# Side-chain replacements in a minibinder against a Clostridium recombinase domain

A surface that mixes aromatic rings with acidic side chains poses a double problem: a binder must cover the rings while leaving the nearby charges either solvated or paired. Such a site occurs on the target considered here, a resolvase/invertase-type recombinase catalytic domain-containing protein from Clostridium.

Target sequence: MININGKISIYIRKENKLENLKTGYGRLQWLKYELEDNKETVNIFVDEYKKCSKMIELIKEIKEGSIDNLLIWSIDDIDKDYVAELANVITKYEIPIISFCESSSWINHVINESIKVA

The starting design is a helical minibinder of 94 residues: NRIMKQVERLEDMIADLEEEIEEYANIDSLEVRKVRQRFERLKERSEKAEKKLEKMLENGEDDKLEKFEALFEQAEKEVARLRKKFKKYVAEAQ

The two are predicted to dock like this:
Amino acid sequence: MININGKISIYIRKENKLENLKTGYGRLQWLKYELEDNKETVNIFVDEYKKCSKMIELIKEIKEGSIDNLLIWSIDDIDKDYVAELANVITKYEIPIISFCESSSWINHVINESIKVA
Amino acid sequence: NRIMKQVERLEDMIADLEEEIEEYANIDSLEVRKVRQRFERLKERSEKAEKKLEKMLENGEDDKLEKFEALFEQAEKEVARLRKKFKKYVAEAQ
Repeated sequence: MININGKISIYIRKENKLENLKTGYGRLQWLKYELEDNKETVNIFVDEYKKCSKMIELIKEIKEGSIDNLLIWSIDDIDKDYVAELANVITKYEIPIISFCESSSWINHVINESIKVA
Repeated sequence: NRIMKQVERLEDMIADLEEEIEEYANIDSLEVRKVRQRFERLKERSEKAEKKLEKMLENGEDDKLEKFEALFEQAEKEVARLRKKFKKYVAEAQ
């Protein structure tokens, strides 16, 4: 179980065109399960394979103060063209990022390295 | 019974990958470290899901079985993907 205080946003991107169109069948359902006992508001951003429109929307909402926590399945879901921008935004607005697949130290290392590339 | 067979298969797949990872414990590269860490996280999360399934079955909450079947199916896919990546990255590091 993941225990998170504040508003939670989930970001996930389909890994291929054939992934279940019911919004990340399996992976997304598992993320929702991890938050099942969480009482906070959860917003879900699902991008289609190789698309980034929901990542753009997520970044906008972080800048507007609309989320307090970011939950992802894996850093691999984040398009390489947006990693640096996301890293800078979540660092600037102090948004904790939690990954299902990566440890806290690992995901934070990736974020810190991505800031340096900006 | 079907879900318990699925759990057993997942546990076998996890055990097989764990054994393979231990066999190559001397290999150290960034890619291999990533696979090991993702495997440990997957193992931890799978164990938690199994415990929650046991509690659900004790409470007679059979209407949630499809959700757990989906979770374990995804876990099997992830173990298979990690094993494929592990074999590739170990070969590249040798």

All structures and outcomes below express a computational prediction of the interface, and none comes from an experiment. Each mutant is made from, and compared with, the template, meaning the best design so far. The first template is the starting design, which cannot be placed reliably on the target.

## R45M+K52L+Q74W

R45M+K52L+Q74W is expected to hurt. It exchanges two positive residues on binder helix 2 and a glutamine on helix 3 for hydrophobic side chains. Neither mutant nor template has a dependable position on the target, so contacts cannot explain the decline. The template stays.

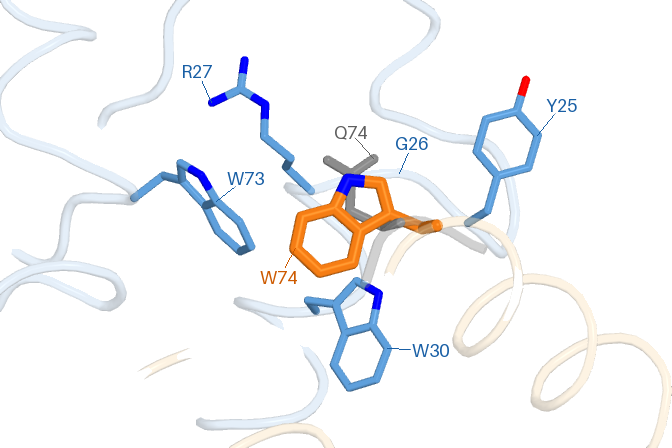
Q74W, with the old side chain in gray, the new one in orange, and target Y25, G26, R27, W30 and W73 in blue. Only one of the repeated predictions is pictured each time, with dashes for its possible hydrogen bonds; a bond that most other predictions lack is treated as absent in the text.

## R38H+R45I+A75L

The combination R38H+R45I+A75L is predicted to be damaging and is discarded. Binder helix 2 loses two arginines while helix 3 gains aliphatic bulk. The binding mode remains uncertain, and no single replacement can be blamed.

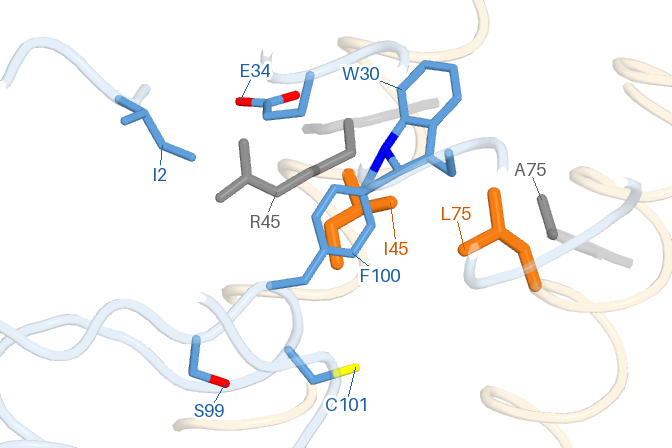
R45I and A75L, shown with target W30, E34, F100 and C101.

## R41T+R45W+L71W

With R41T+R45W+L71W, the modelled interface deteriorates. Binder helices 2 and 3 each receive a tryptophan, and an arginine shortens to threonine. Although large rings can pack well against aromatic surfaces, no settled arrangement emerges here, and the template is retained.

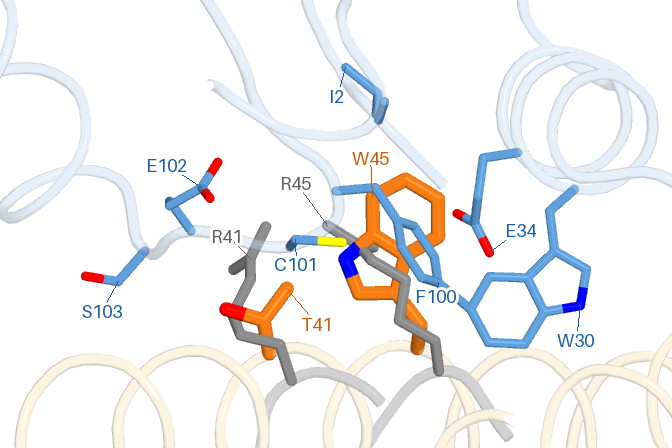
R41T and R45W, shown with target W30, E34 and F100 to S103.

## R45Y+K48A+L71F

R45Y+K48A+L71F is expected to hurt. The binder gives up two positive charges and gains two aromatic rings, but its placement is still too uncertain to interpret. The starting design remains the template.

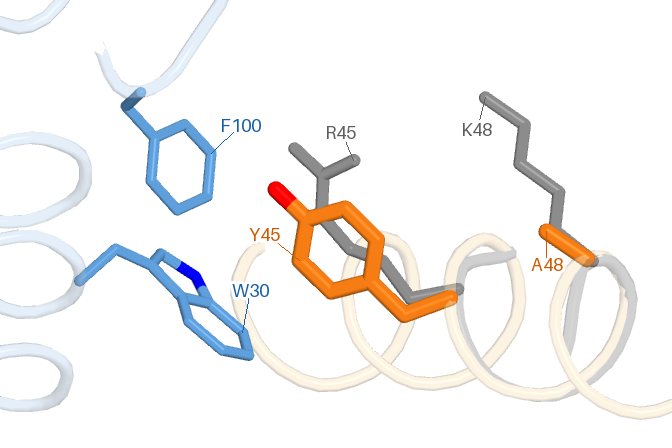
R45Y and K48A with target W30 and F100, the old binder being laid onto the new pose.

## L30Y

With L30Y, the modelled interface improves greatly. The binder now adopts a well-defined pose in which Y30, on helix 2, rests against target W106. Tyrosine offers a flat ring and a hydroxyl where leucine has a branched aliphatic group, and pairing that ring with the target's indole plausibly helps to locate the helix. L30Y is carried forward.

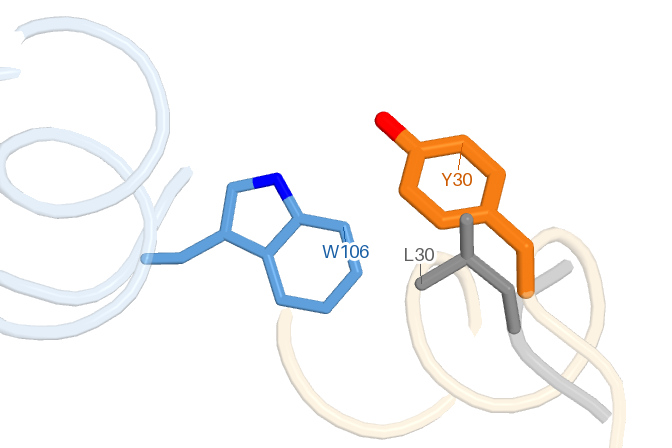
L30Y, shown with target W106.

## K77M

K77M is predicted to be strongly damaging. Neither lysine nor methionine makes a persistent target contact from this position on binder helix 3, so the contacts leave the result unexplained. An indirect effect of losing the charge is possible. The template keeps K77.

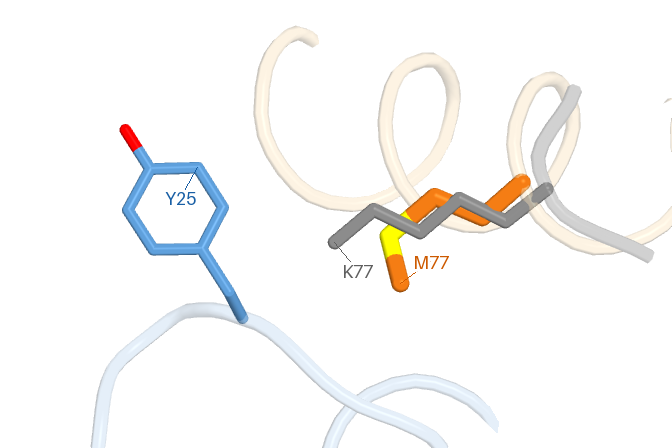
K77M, shown with target Y25.

## R33Q+R38M+R45L

The modelled interface deteriorates sharply with R33Q+R38M+R45L. All three arginines on binder helix 2 engage the target in the template. Binder R33 lies against target W106, binder R38 pairs with target D76 and touches C101, and binder R45 packs against target W30, E34 and F100 while forming a salt bridge to that glutamate.

The mutant has no reliable placement and is dropped. Neutral side chains cannot preserve the salt bridges, a likely contribution, although the three effects cannot be separated.

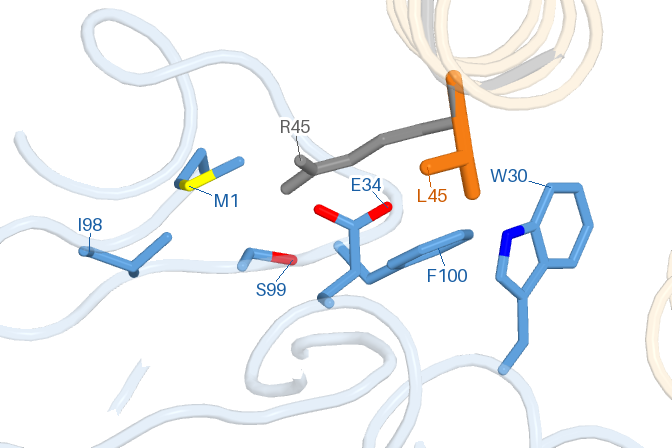
R45L with target W30, E34 and F100, the mutant being laid onto the earlier design's pose.

## R33D+R45V+E73M

R33D+R45V+E73M is expected to hurt severely, and the defined pose disappears. Aspartate reverses the charge of the binder residue beside target W106, while valine lacks the reach and charge to pair with target E34. Both are also poor helix formers. Binder E73, on helix 3, has no lasting target contact, but its replacement may still contribute. The template is unchanged.

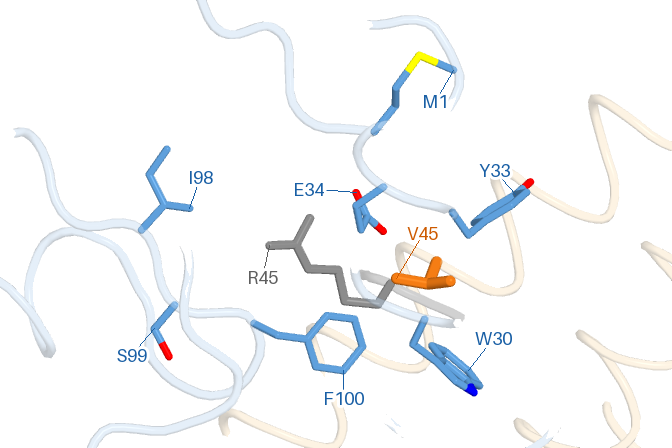
R45V, shown with target W30, Y33, E34 and F100.

## Y30F+Q37Y+E78Q

The mutant Y30F+Q37Y+E78Q is predicted to be highly damaging. In the template, binder Y30 meets target W106 and binder E78 meets target W73. Binder Q37 fits against target E102 and W106 and hydrogen-bonds to the backbone of target S103.

The mutant cannot be positioned with confidence and is set aside. A rigid tyrosine may be unable to reproduce the glutamine's backbone bond, but the lost hydroxyl at binder position 30 or lost charge at 78 could also matter.

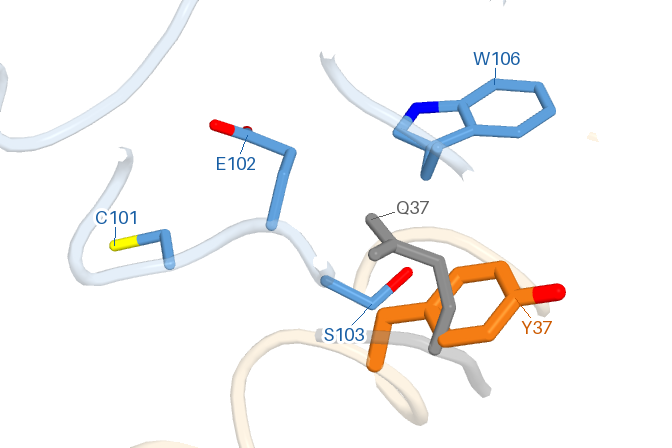
Q37Y, shown with target C101, E102, S103 and W106.

## L71I

L71I is predicted to be advantageous. On binder helix 3, isoleucine contacts target W30 and Y33, just as leucine does, and the differences appear elsewhere. New salt bridges join binder R38 to target E102 and binder K67 to target E36. Binder R45 gains a hydrogen bond to the backbone of target F100, and gives up its packing against target E34 while keeping the salt bridge.

Moving the side-chain branch nearer the backbone may adjust how the helices sit on the aromatic patch. L71I joins the template.

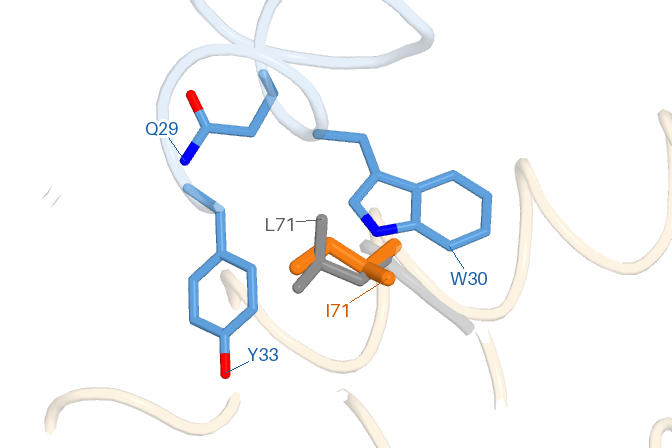
L71I, shown with target Q29, W30 and Y33.

## R45M

On its own, R45M is expected to hurt greatly. Binder R45 combines packing against target W30 and F100 with a salt bridge to target E34 and the F100 backbone bond. Methionine is long and flexible but supplies neither polar interaction, and the pose becomes uncertain. Hydrophobic contact alone therefore seems insufficient here, and the replacement is not kept.

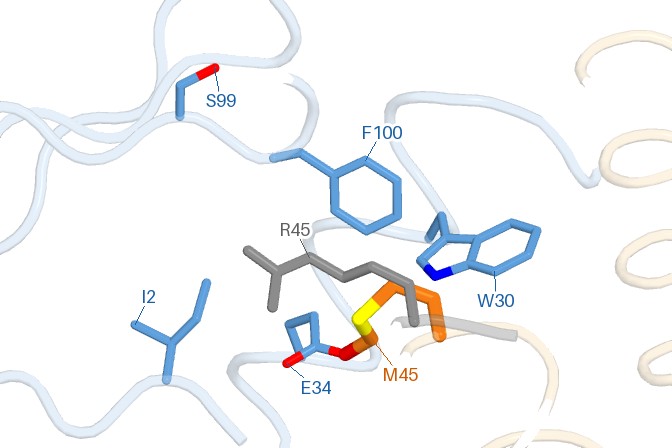
R45M, shown with target W30, E34, S99 and F100.

## R38K+R45H+A70T

The modelled interface improves with R38K+R45H+A70T. Binder K38 preserves the salt bridges to target D76 and E102 and the contact with C101, losing a hydrogen bond to target S74. Binder H45 retains the packing against target W30 and F100 and the F100 backbone bond, without the salt bridge to target E34. On helix 3, binder T70 reaches target Q29 as well as Y25, which alanine already touches.

The salt bridge from position 45 thus appears dispensable in this setting. The gain cannot be assigned to one replacement, and all three enter the template.

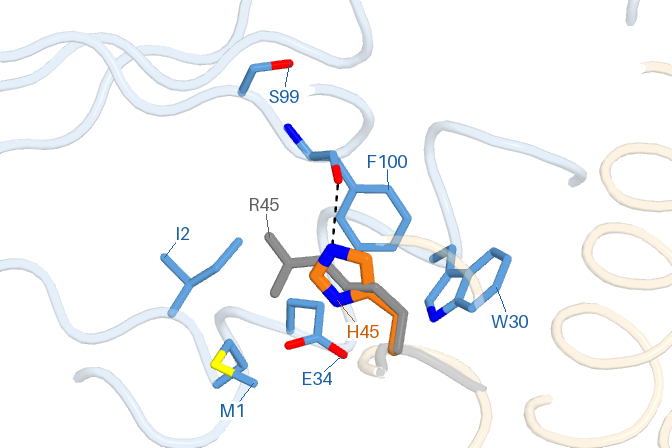
R45H, shown with target W30, E34, S99 and F100.

## R33L

R33L is predicted to be tolerated, with no clear gain or loss. Leucine lies against target W106 as the binder's arginine does, suggesting that this contact uses the hydrocarbon part of the side chain more than its charge. The template retains R33.

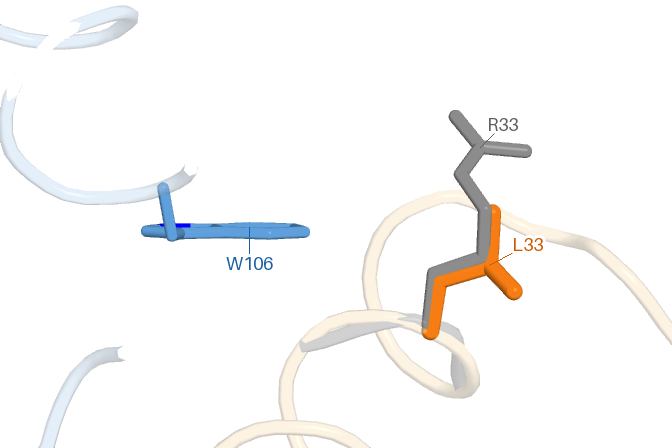
R33L, shown with target W106.

## K34S

K34S leaves the modelled interface about as good as before. Serine on binder helix 2 still touches target W106 but loses lysine's salt bridge to target D76. Binder K85 pairs with that aspartate instead, which may compensate, and binder K38 shifts its packing from target C101 to E102. The replacement is not carried forward.

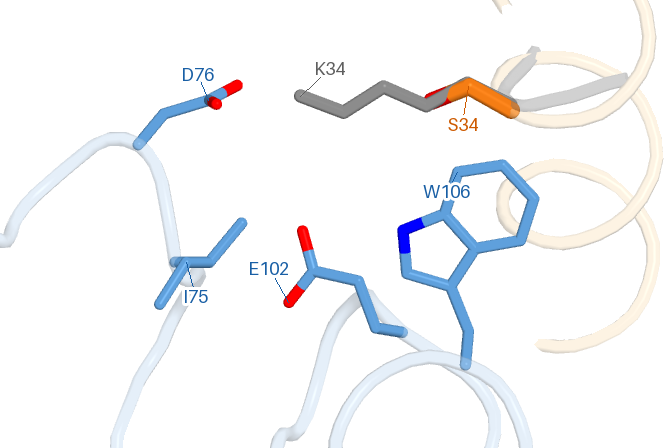
K34S, shown with target I75, D76, E102 and W106.

## Y30M+H45Y+K48R

With Y30M+H45Y+K48R, the modelled interface deteriorates markedly. Binder M30 fails to hold the contact with target W106. Binder Y45 packs against target W30, E34 and F100 but lacks histidine's backbone bond. Binder R48 only grazes target M1 and Y33, whereas lysine forms a salt bridge with target E34.

Elsewhere, binder R33, K34 and Q37 lose their contacts with target W106, D76 and E102, respectively. Helix 2 seems to loosen along its length, though no one replacement is isolated as the cause. The template stands.

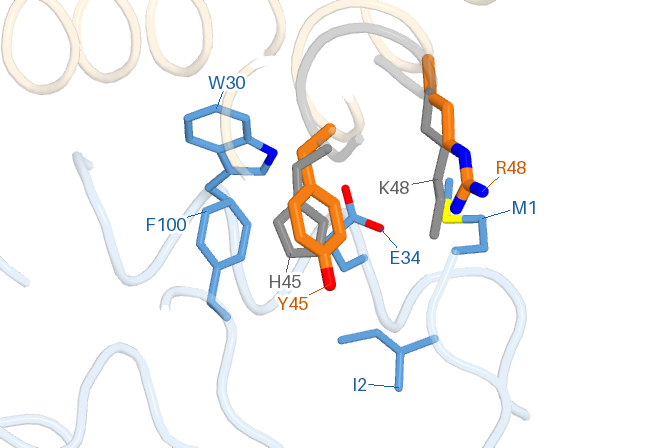
H45Y and K48R, shown with target M1, W30, E34 and F100.

## R33L+Q37D+R41A

R33L+Q37D+R41A is predicted to be tolerated, roughly matching the template. Binder L33 maintains the contact with target W106. Binder R41 hydrogen-bonds to the backbone of target S99, F100 and E102 and packs along C101 to S103, of which alanine keeps only the C101 contact. Binder D37 leaves target E102 but still meets W106 and the S103 backbone, adding packing and a side-chain hydrogen bond to that serine.

Binder K38 also gains a hydrogen bond to target S74 and moves its packing from C101 to E102. These gains may offset the loss of R41. The template is unchanged.

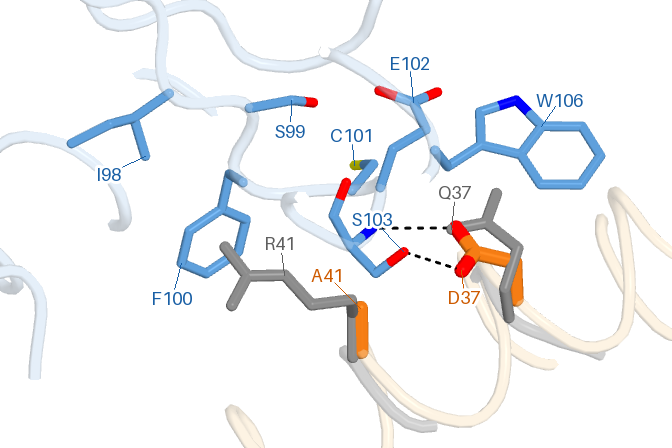
R41A and Q37D, shown with target I98 to S103 and W106.

## H45Y

H45Y alone is predicted to be severely damaging. Binder H45 packs against target W30 and F100 and bonds to the latter's backbone, whereas the mutant has no trustworthy pose. Tyrosine can donate a hydrogen bond, but its hydroxyl lies at the far end of a larger ring and is probably misplaced for this site. Histidine is retained.

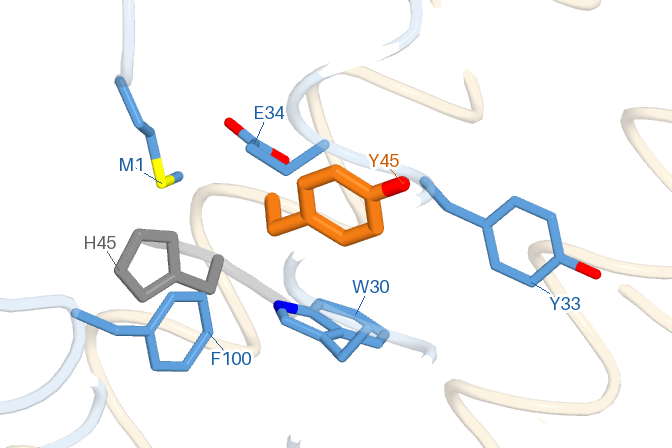
H45Y, shown with target W30, Y33, E34 and F100.

## E44M

E44M is expected neither to help nor to hurt. Neither side chain engages the target consistently from this position on binder helix 2, which fits the lack of effect. The template keeps E44.

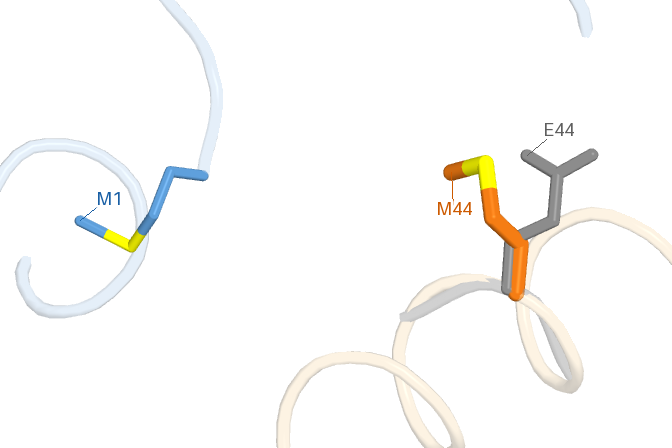
E44M, shown with target M1.

## The final design

The best design overall is L30Y+R38K+R45H+A70T+L71I. Its interface is modelled with confidence and is predicted to be far better than that of the starting design.

Final sequence: NRIMKQVERLEDMIADLEEEIEEYANIDSYEVRKVRQKFERLKEHSEKAEKKLEKMLENGEDDKLEKFETIFEQAEKEVARLRKKFKKYVAEAQ

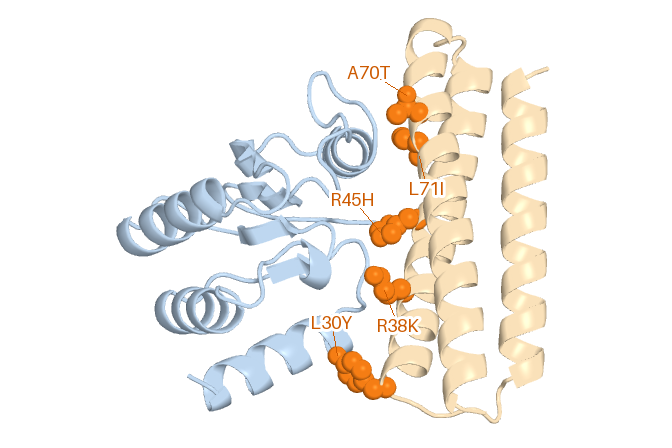
The whole final complex, with the target in pale blue, the binder in pale orange and side chains that differ from the start as orange spheres.

## What this target wants from a binder

The predictions favor two helices that cover the target's exposed rings. On helix 2, tyrosine at binder position 30 meets target W106 and gives the largest gain from a single replacement. On helix 3, isoleucine is preferred to leucine at position 71, against target W30 and Y33. Binder L42, F68, T70, Q74 and A75 extend the packing, although none is tested alone.

Binder position 45 appears to need a side chain that both packs and makes a well-placed polar contact, as histidine and arginine do. Positive residues answer the surrounding acids: binder K38 pairs with target D76 and E102, and binder K48, K52, K67 and R81 with target E34, D37, E36 and E15, respectively. Binder positions 33, 34 and 44 are more permissive, and R41 can be lost alongside R33L and Q37D. At binder position 37, glutamine and aspartate both reach the backbone of target S103.

The predictions argue against methionine or tyrosine at binder position 45, and against methionine at 77 despite its lack of contacts. Every mutant that places an aliphatic residue or a large aromatic ring at 45 fares worse, suggesting that added hydrophobicity is no substitute for polar contacts at this part of the site.